# Fitting a nanobody to the strands and loops of FixU

This site on the bacterial protein FixU mixes hydrophobic side chains, acidic loop residues and exposed backbone. A binder has to cover the greasy parts while giving the polar groups partners in place of water.

Target sequence: MKAMIRRSGVGLSIYMSKKDVEEPVVAVENEDLWGGFILVRNGWLLGLPDLPQGTRLPITVEAMKQPDQD

Starting nanobody (VHH): EVQLVESGGGLVQPGRSLTLSCAASGFTFTDYSMTWYRQAPGKQRELVAFIRDGLALIADSVKGRFTISRDNAKNSIYLQMNSLRPEDTALYYCAASKSRGNVGESSIDYWGQGTQVTVSS

Predicted structure:
């Protein structure tokens, strides 16, 4: 899904323009974000693309929500 | 029968440490992600820590003070809480979920009953 990662208030947030929704990021796997997972307050666990260290925010990326598998 | 049994809570002074444990039974432990949640009186329940396979995530509000670990041989997870503050006072819940893309409260399959942590001078 396309999501904008940006600095908002005291932390990071993710904005999804298709839904006009912004949610705070509550945990990150990598301090530089890229190539790792982020956890959104709504419970979404999203994989971020492997972008270079120092990539400036804000940026819109294709974030990967894991499908449920049974 | 599925059980999640938390232990290790108590009354401690600010600045001290506690280790919470959660023992799981009744399901294939390695198929589930495990989460610590906490709820203070009058507040919404919040995620504290999450662990799945080799991925551990700590909520930013407690990062640097809390860590999560998992022992598959003991079907257990642990929450190490250091430098405790009064605002950490809450009922701490262990939770298990098979869901991979949404690991929030609505996706939790099993909850423990909780263990109380009280941080007060």
């Amino acid at each position: 899904m396309k999501a904008m990662i940006r600095r908002s208030g005291v932390g990071l947030s993710i904005y999804m323009s298709k839904k006009d929704v912004e949610e705070p990021v509550v945990a990150v796997e990598n301090e530089d974000l890229w190539g790792g997972f982020i956890l959104v307050r709504n419970g979404w666990l999203l994989g971020l693309p492997d972008l270079p260290q120092g990539t400036r925010l804000p940026i819109t990326v294709e974030a990967m929500k894991q499908p449920d598998q049974d | 029968e599925v059980q999640l049994v938390e232990s290790g809570g108590g009354l401690v002074q600010p600045g001290r440490s506690l280790t919470l444990s959660c023992a799981a039974s009744g399901f294939t432990f390695t198929d589930y992600s495990m989460t610590w949640y906490r709820q203070a009186p009058g507040k919404q329940r919040e995620l504290v820590a999450f662990i799945r396979d080799g991925l551990a995530l700590i909520a930013d509000s407690v990062k640097g003070r809390f860590t999560i670990s998992r022992d598959n041989a003991k079907n257990s997870i642990y929450l190490q809480m250091n430098s405790l503050r009064p605002e950490d006072t809450a009922l701490y819940y262990c939770a298990a979920s098979k869901s991979r893309g949404n690991v929030g409260e609505s996706s939790i399959d099993y909850w423990g009953q909780g263990t109380q942590v009280t941080v007060s001078s």

None of these binders has been made or assayed, and all structures and outcomes are computed. Numbering runs sequentially along each chain, without an antibody scheme.

At the start, the binder's CDR2 loop rests on target E29, F37 and L45, and its framework meets target V26, E31 and L39. Its CDR3 loop runs along target G43 to L45 and reaches Q66 and D68. Each design is built on the best so far, called the reference.

## CDR3 and the neighbouring CDR2 surface

The swap S97T is predicted to outperform the starting design. Neither serine nor threonine keeps a lasting contact with FixU from this spot at the base of CDR3, so contacts do not explain the gain. T97 joins the reference.

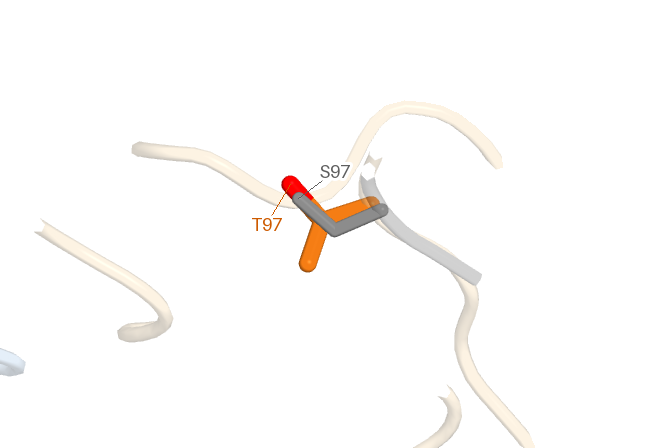
S97T, with no target residue near enough to draw; close-ups show old side chains in gray, new ones in orange and target residues in blue. Here and below, any dashes link polar atoms that lie close in one sampled model; only those that persist from model to model count as bonds in the text.

Relative to the reference, R52V, S99R and G104Q together greatly weaken the predicted association. Beforehand, CDR2's R52 grazes target F37, L45 and Q66, while in CDR3 S99 hydrogen-bonds to target D68 and G104 brushes target G43. The variant cannot be placed reliably, and no swap can be singled out.

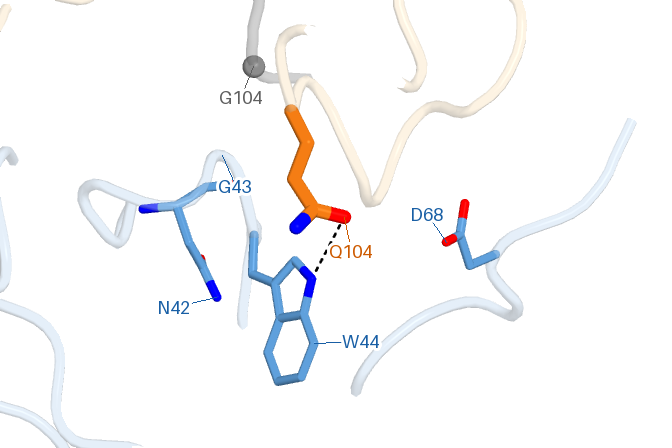
G104Q beside target N42, G43, W44 and D68.

Predicted binding after G101V is weaker. This CDR3 glycine uses its backbone to hydrogen-bond with target L45, Q66 and D68. Valine adds packing against target K65, and its neighbours gain contacts, but the bond to Q66 disappears. A branched side chain may disfavor a loop shape that glycine adopts easily.

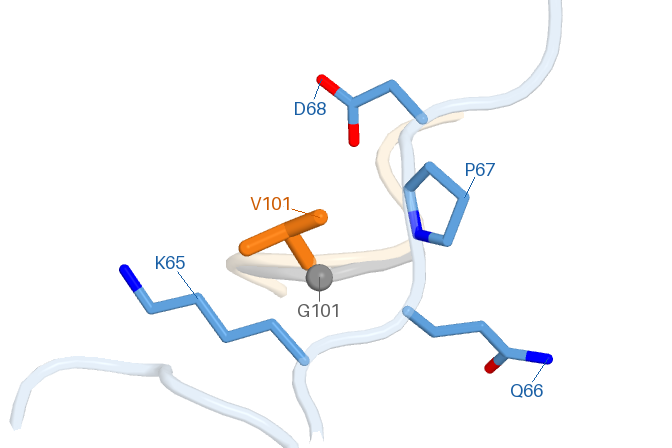
G101V beside target K65, Q66, P67 and D68.

F50T, in CDR2, is expected to roughly match the reference, and is not kept. Phenylalanine lies against target L45, whereas the smaller threonine only skims target L39. In CDR3, G101 loses two hydrogen bonds and V103 replaces N102 in packing on target G43. The aromatic ring appears dispensable.

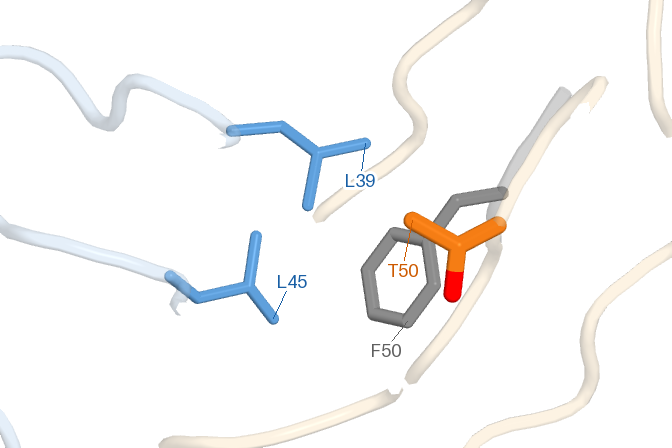
F50T with target L39 and L45.

Compared with the reference, L57K, A59L and S99G sharply weaken the modelled association. In CDR2, L57 had covered target E29 and L39, and A59 had lightly touched target V26 and A27. The variant yields no dependable binding mode. Lysine may suit the partly hydrophobic patch poorly, and glycine lacks the hydroxyl that S99 offers target D68, but the effects cannot be separated.

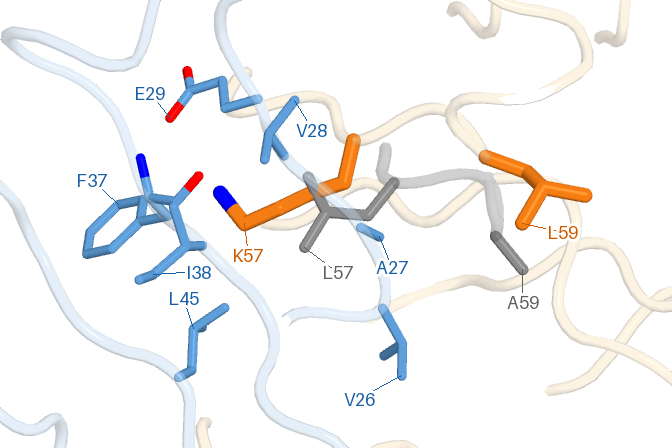
L57K and A59L near target V26, A27, E29 and F37.

## CDR3 between target G43 and D68

Computed binding after G101S and N102A is much weaker. Serine keeps the backbone bond to target L45 and adds contacts with target K65 and D68, yet, like valine, loses the bond to Q66. Alanine gives up N102's packing against target G43 and W44. Either loss could contribute.

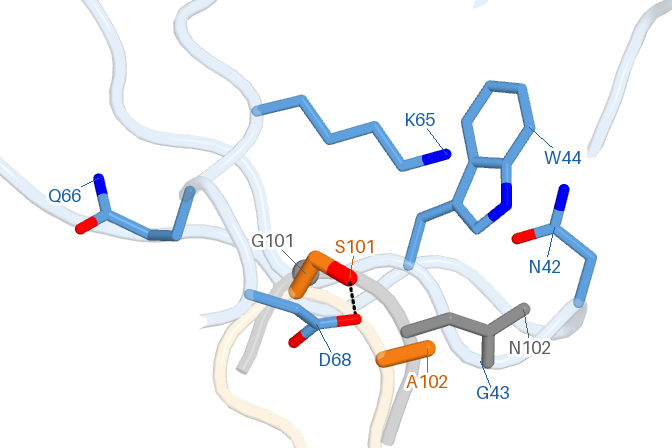
G101S and N102A among target G43, W44, K65, Q66 and D68.

The pair R100S and V103T is predicted to fall far short of the reference. Binder position 100 still meets target Q69 but loses its backbone bond to D68. T103 bonds to target G43 through its side chain, where valine used its backbone. S99 also releases target D68, and G101 releases target L45 and Q66, suggesting a disturbance along the loop.

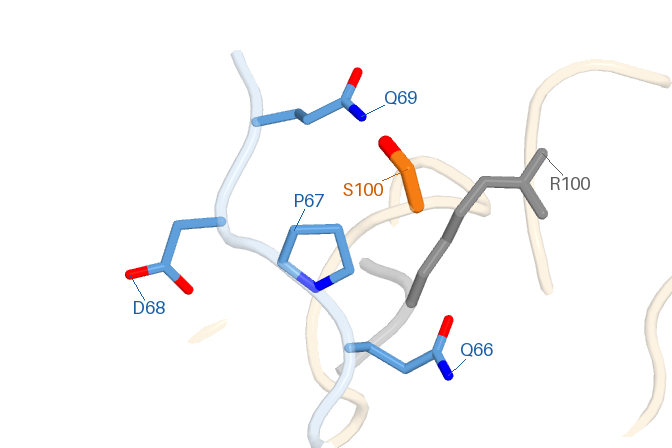
R100S beside target Q66, P67, D68 and Q69.

Relative to the reference, L55I, I58P and S99R weaken the predicted association. In CDR2, I55 retains leucine's contact with target F37 but loses E29, and position 58 goes from grazing target V26 and A27 to grazing only A27. R99 replaces serine's hydrogen bond to target D68 with packing and a salt bridge. The cost may lie in CDR2, where both new residues restrict the backbone, though neither is tested alone.

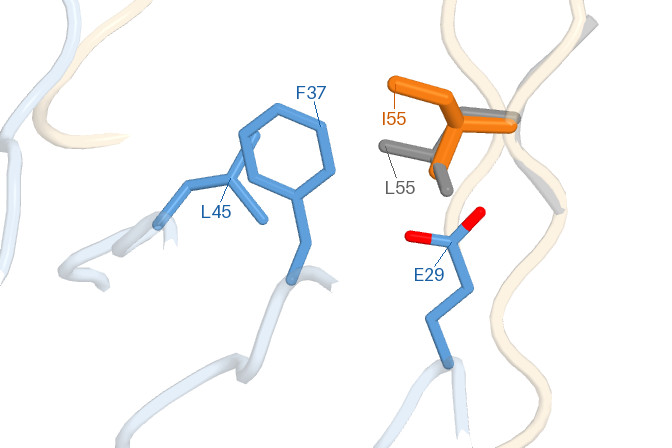
L55I with target E29, F37 and L45.

Predicted binding after S99R and N102D is stronger. Arginine again forms a salt bridge with target D68 in place of a hydrogen bond. D102 stays against target W44 but leaves G43, and binder G101 loses its bond to D68. The charge pair plausibly helps, although the gain belongs to the two swaps jointly. Both enter the reference.

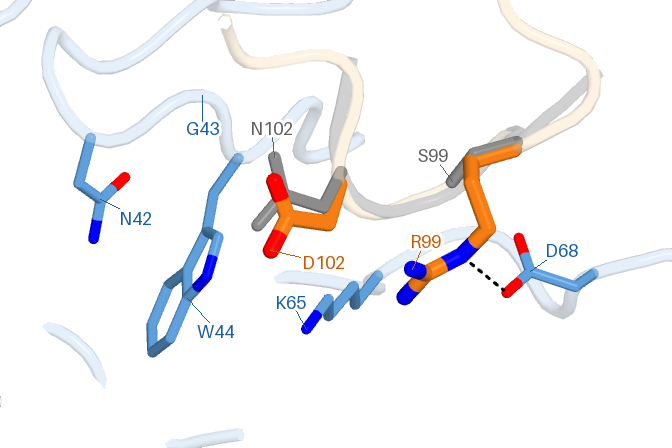
N102D and S99R near target G43, W44, K65 and D68.

## The glycines of CDR2 and CDR3

G54D stands about level with the reference in predicted binding. This CDR2 position has no persistent target contact as either residue, which may be why it tolerates a charge. G54 stays.

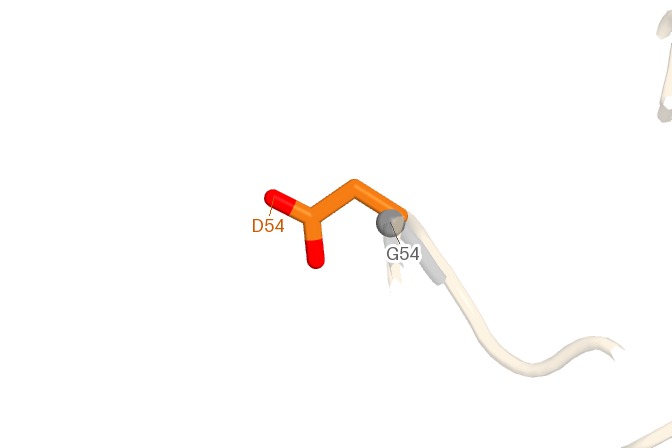
G54D, with no target residue close enough to show.

Against the reference, G101I greatly weakens the computed association. Isoleucine leans on target D68, but glycine's backbone bonds to target L45 and Q66 vanish, and binder R100 loses target D68 and Q69. As with valine, side-chain packing seems a poor trade for backbone pairing.

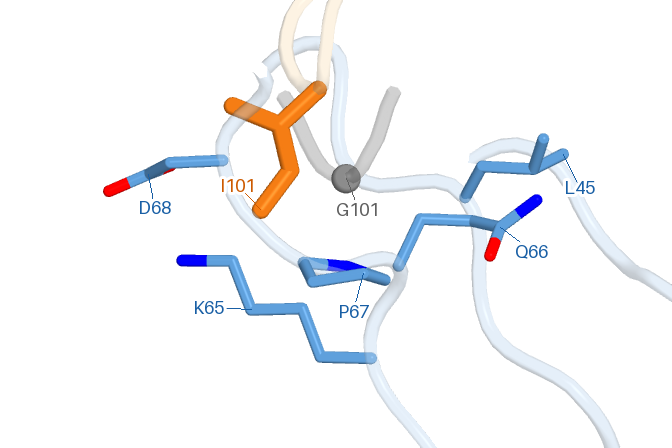
G101I among target L45, K65, Q66 and D68.

Modelled binding after G104D is much weaker. The CDR3 glycine only brushes target G43, and aspartate makes similarly faint contact with target R41, N42 and G43. Elsewhere, L57 packs more widely, but binder D60, R100 and G101 lose backbone bonds to target V26, D68 and L45, respectively. Glycine probably matters here for its small size or flexibility.

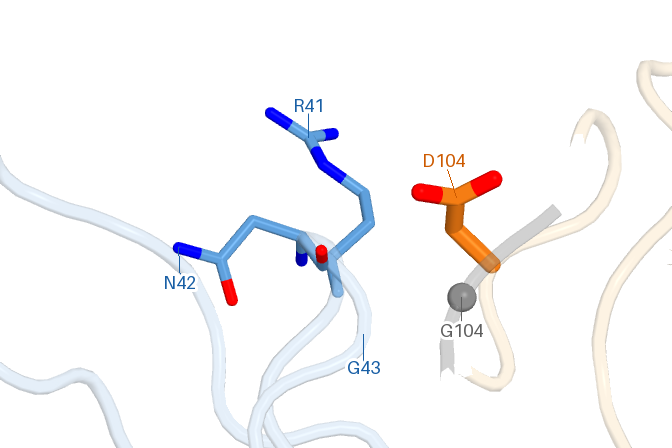
G104D beside target R41, N42 and G43.

## The patch around target F37, W44 and L45

L55N with G104Y is predicted to underperform the reference by a wide margin. L55 had rested on target E29, F37 and L45, and G104 had sat by target G43. No trustworthy complex emerges for the variant. A polar amide on a greasy patch and a bulky ring in place of glycine are both plausible causes.

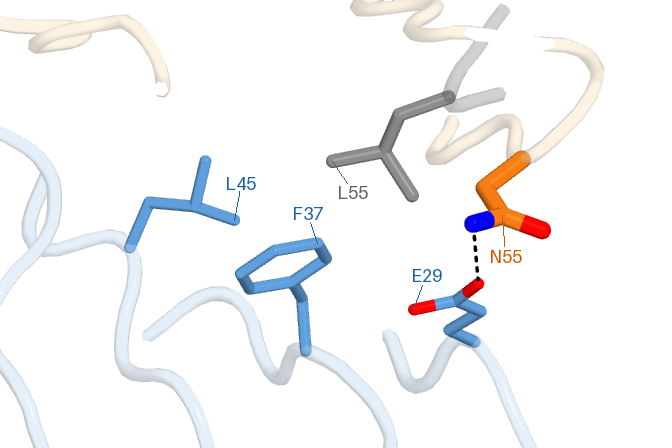
L55N with target E29, F37 and L45.

Relative to the reference, F50L leaves the predicted association essentially unchanged. Leucine covers target L45 as phenylalanine does. Binder D60 and V103 gain some packing, while L57 loses target L39. The ring again seems optional, but F50 remains in the reference.

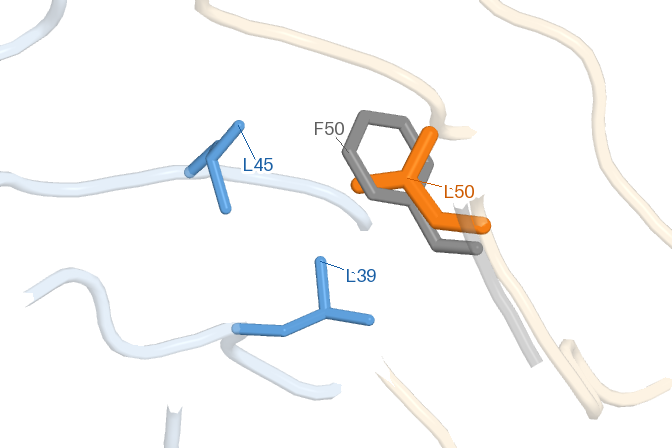
F50L beside target L39 and L45.

Binding after L55W and D102Q is expected to be far weaker. The swaps enlarge the residues resting on the target's F37 patch and W44, and the new arrangement is too uncertain to read. Tryptophan may be too big for leucine's place, but glutamine could share the cost.

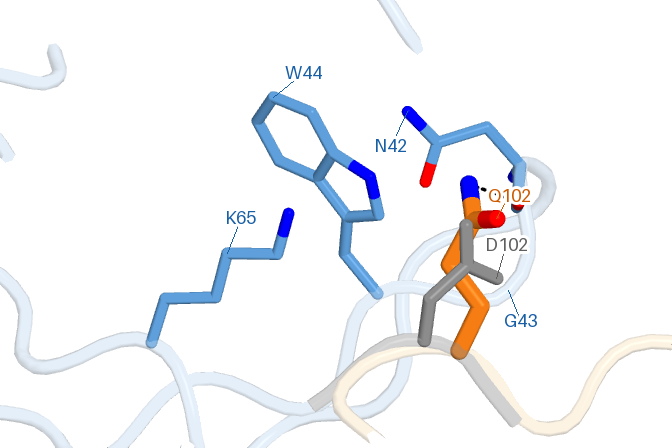
D102Q near target N42, G43, W44 and K65.

## CDR3 at the target's C-terminal tail

The set T30S, R99N and D109K is predicted to outperform the reference. N99 simply packs against target D68, giving up the salt bridge. Binder R100 moves from target Q69 to pack and hydrogen-bond with Q66, while G101 trades its bond to target Q66 for one to D68.

Positions 30 in CDR1 and 109 in CDR3 make no steady target contact before or after, so any effect of theirs is presumably indirect. All three swaps carry forward, with their individual shares unknown.

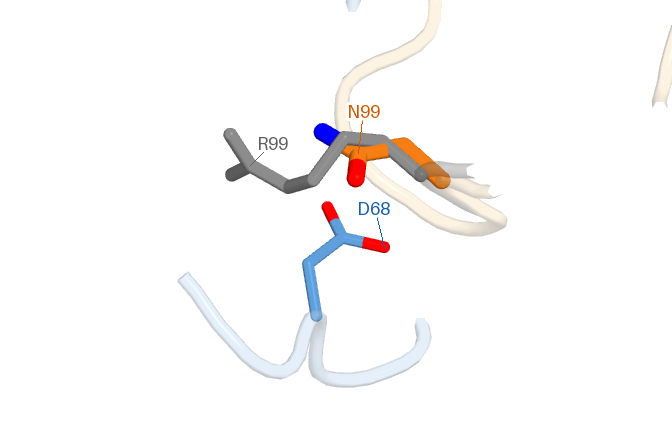
R99N beside target D68.

Relative to this reference, G101Q and D102L greatly weaken the predicted association. Q101 loses glycine's bonds to target L45 and D68 and hardly reaches Q69, while position 102 leaves target W44 and D68 for G43. The whole binder shifts. L57 gains packing, but D60, K63 and N99 lose their contacts with target V26, E31 and D68, respectively. This fits the earlier results at 101, though L102 may contribute.

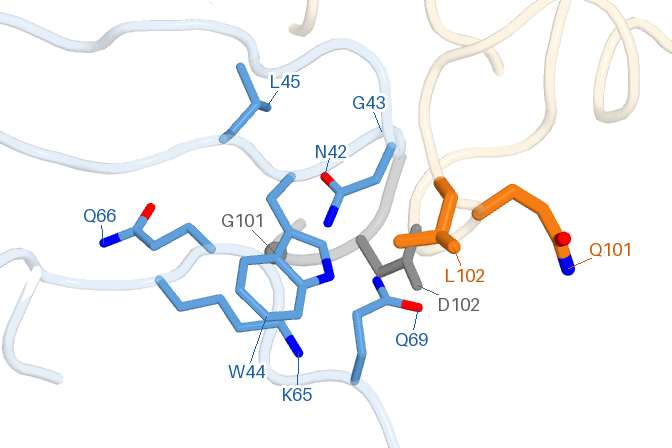
D102L and G101Q among target G43, W44, L45, Q66 and Q69.

## The whole interface

The best design carries T30S, S97T, S99N, N102D and D109K. It is predicted to bind far better than the start, and its interface is modelled with confidence.

Final sequence: EVQLVESGGGLVQPGRSLTLSCAASGFTFSDYSMTWYRQAPGKQRELVAFIRDGLALIADSVKGRFTISRDNAKNSIYLQMNSLRPEDTALYYCAATKNRGDVGESSIKYWGQGTQVTVSS

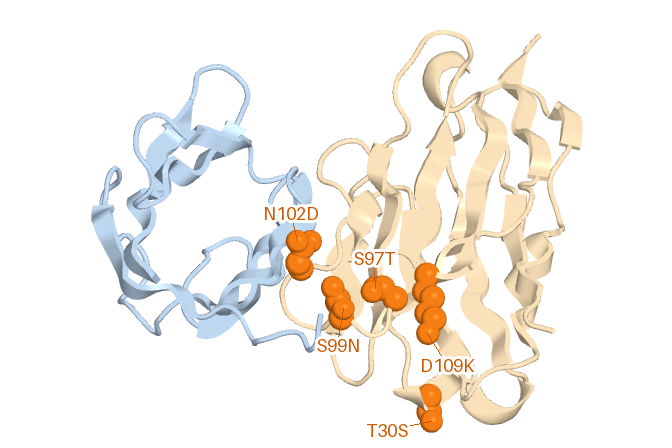
The final complex, with FixU in pale blue, the binder in pale orange and side chains that differ from the start as orange spheres.

The predictions favor a CDR3 whose backbone hydrogen-bonds to target G43, L45 and D68, with glycine at binder positions 101 and 104. Every design replacing either glycine fares worse, including the single swaps. Around them, the best design uses R100 against target Q66, D102 against W44 and V103 along G43. Binder position 99 accepts different polar side chains facing target D68, and a salt bridge there is not required. Threonine is favored at 97, although it has no steady target contact.

Outside CDR3, the models favor keeping binder leucines 55 and 57 over target E29, F37, L39 and L45, though that evidence comes only from combined swaps. Position 50 tolerates phenylalanine, leucine or threonine. Framework L47, D60 and K63, never varied, supply packing on target L39, a backbone bond to V26 and a salt bridge to E31. Above all, the predictions argue against adding side-chain contacts at the expense of CDR3's backbone pairing with FixU.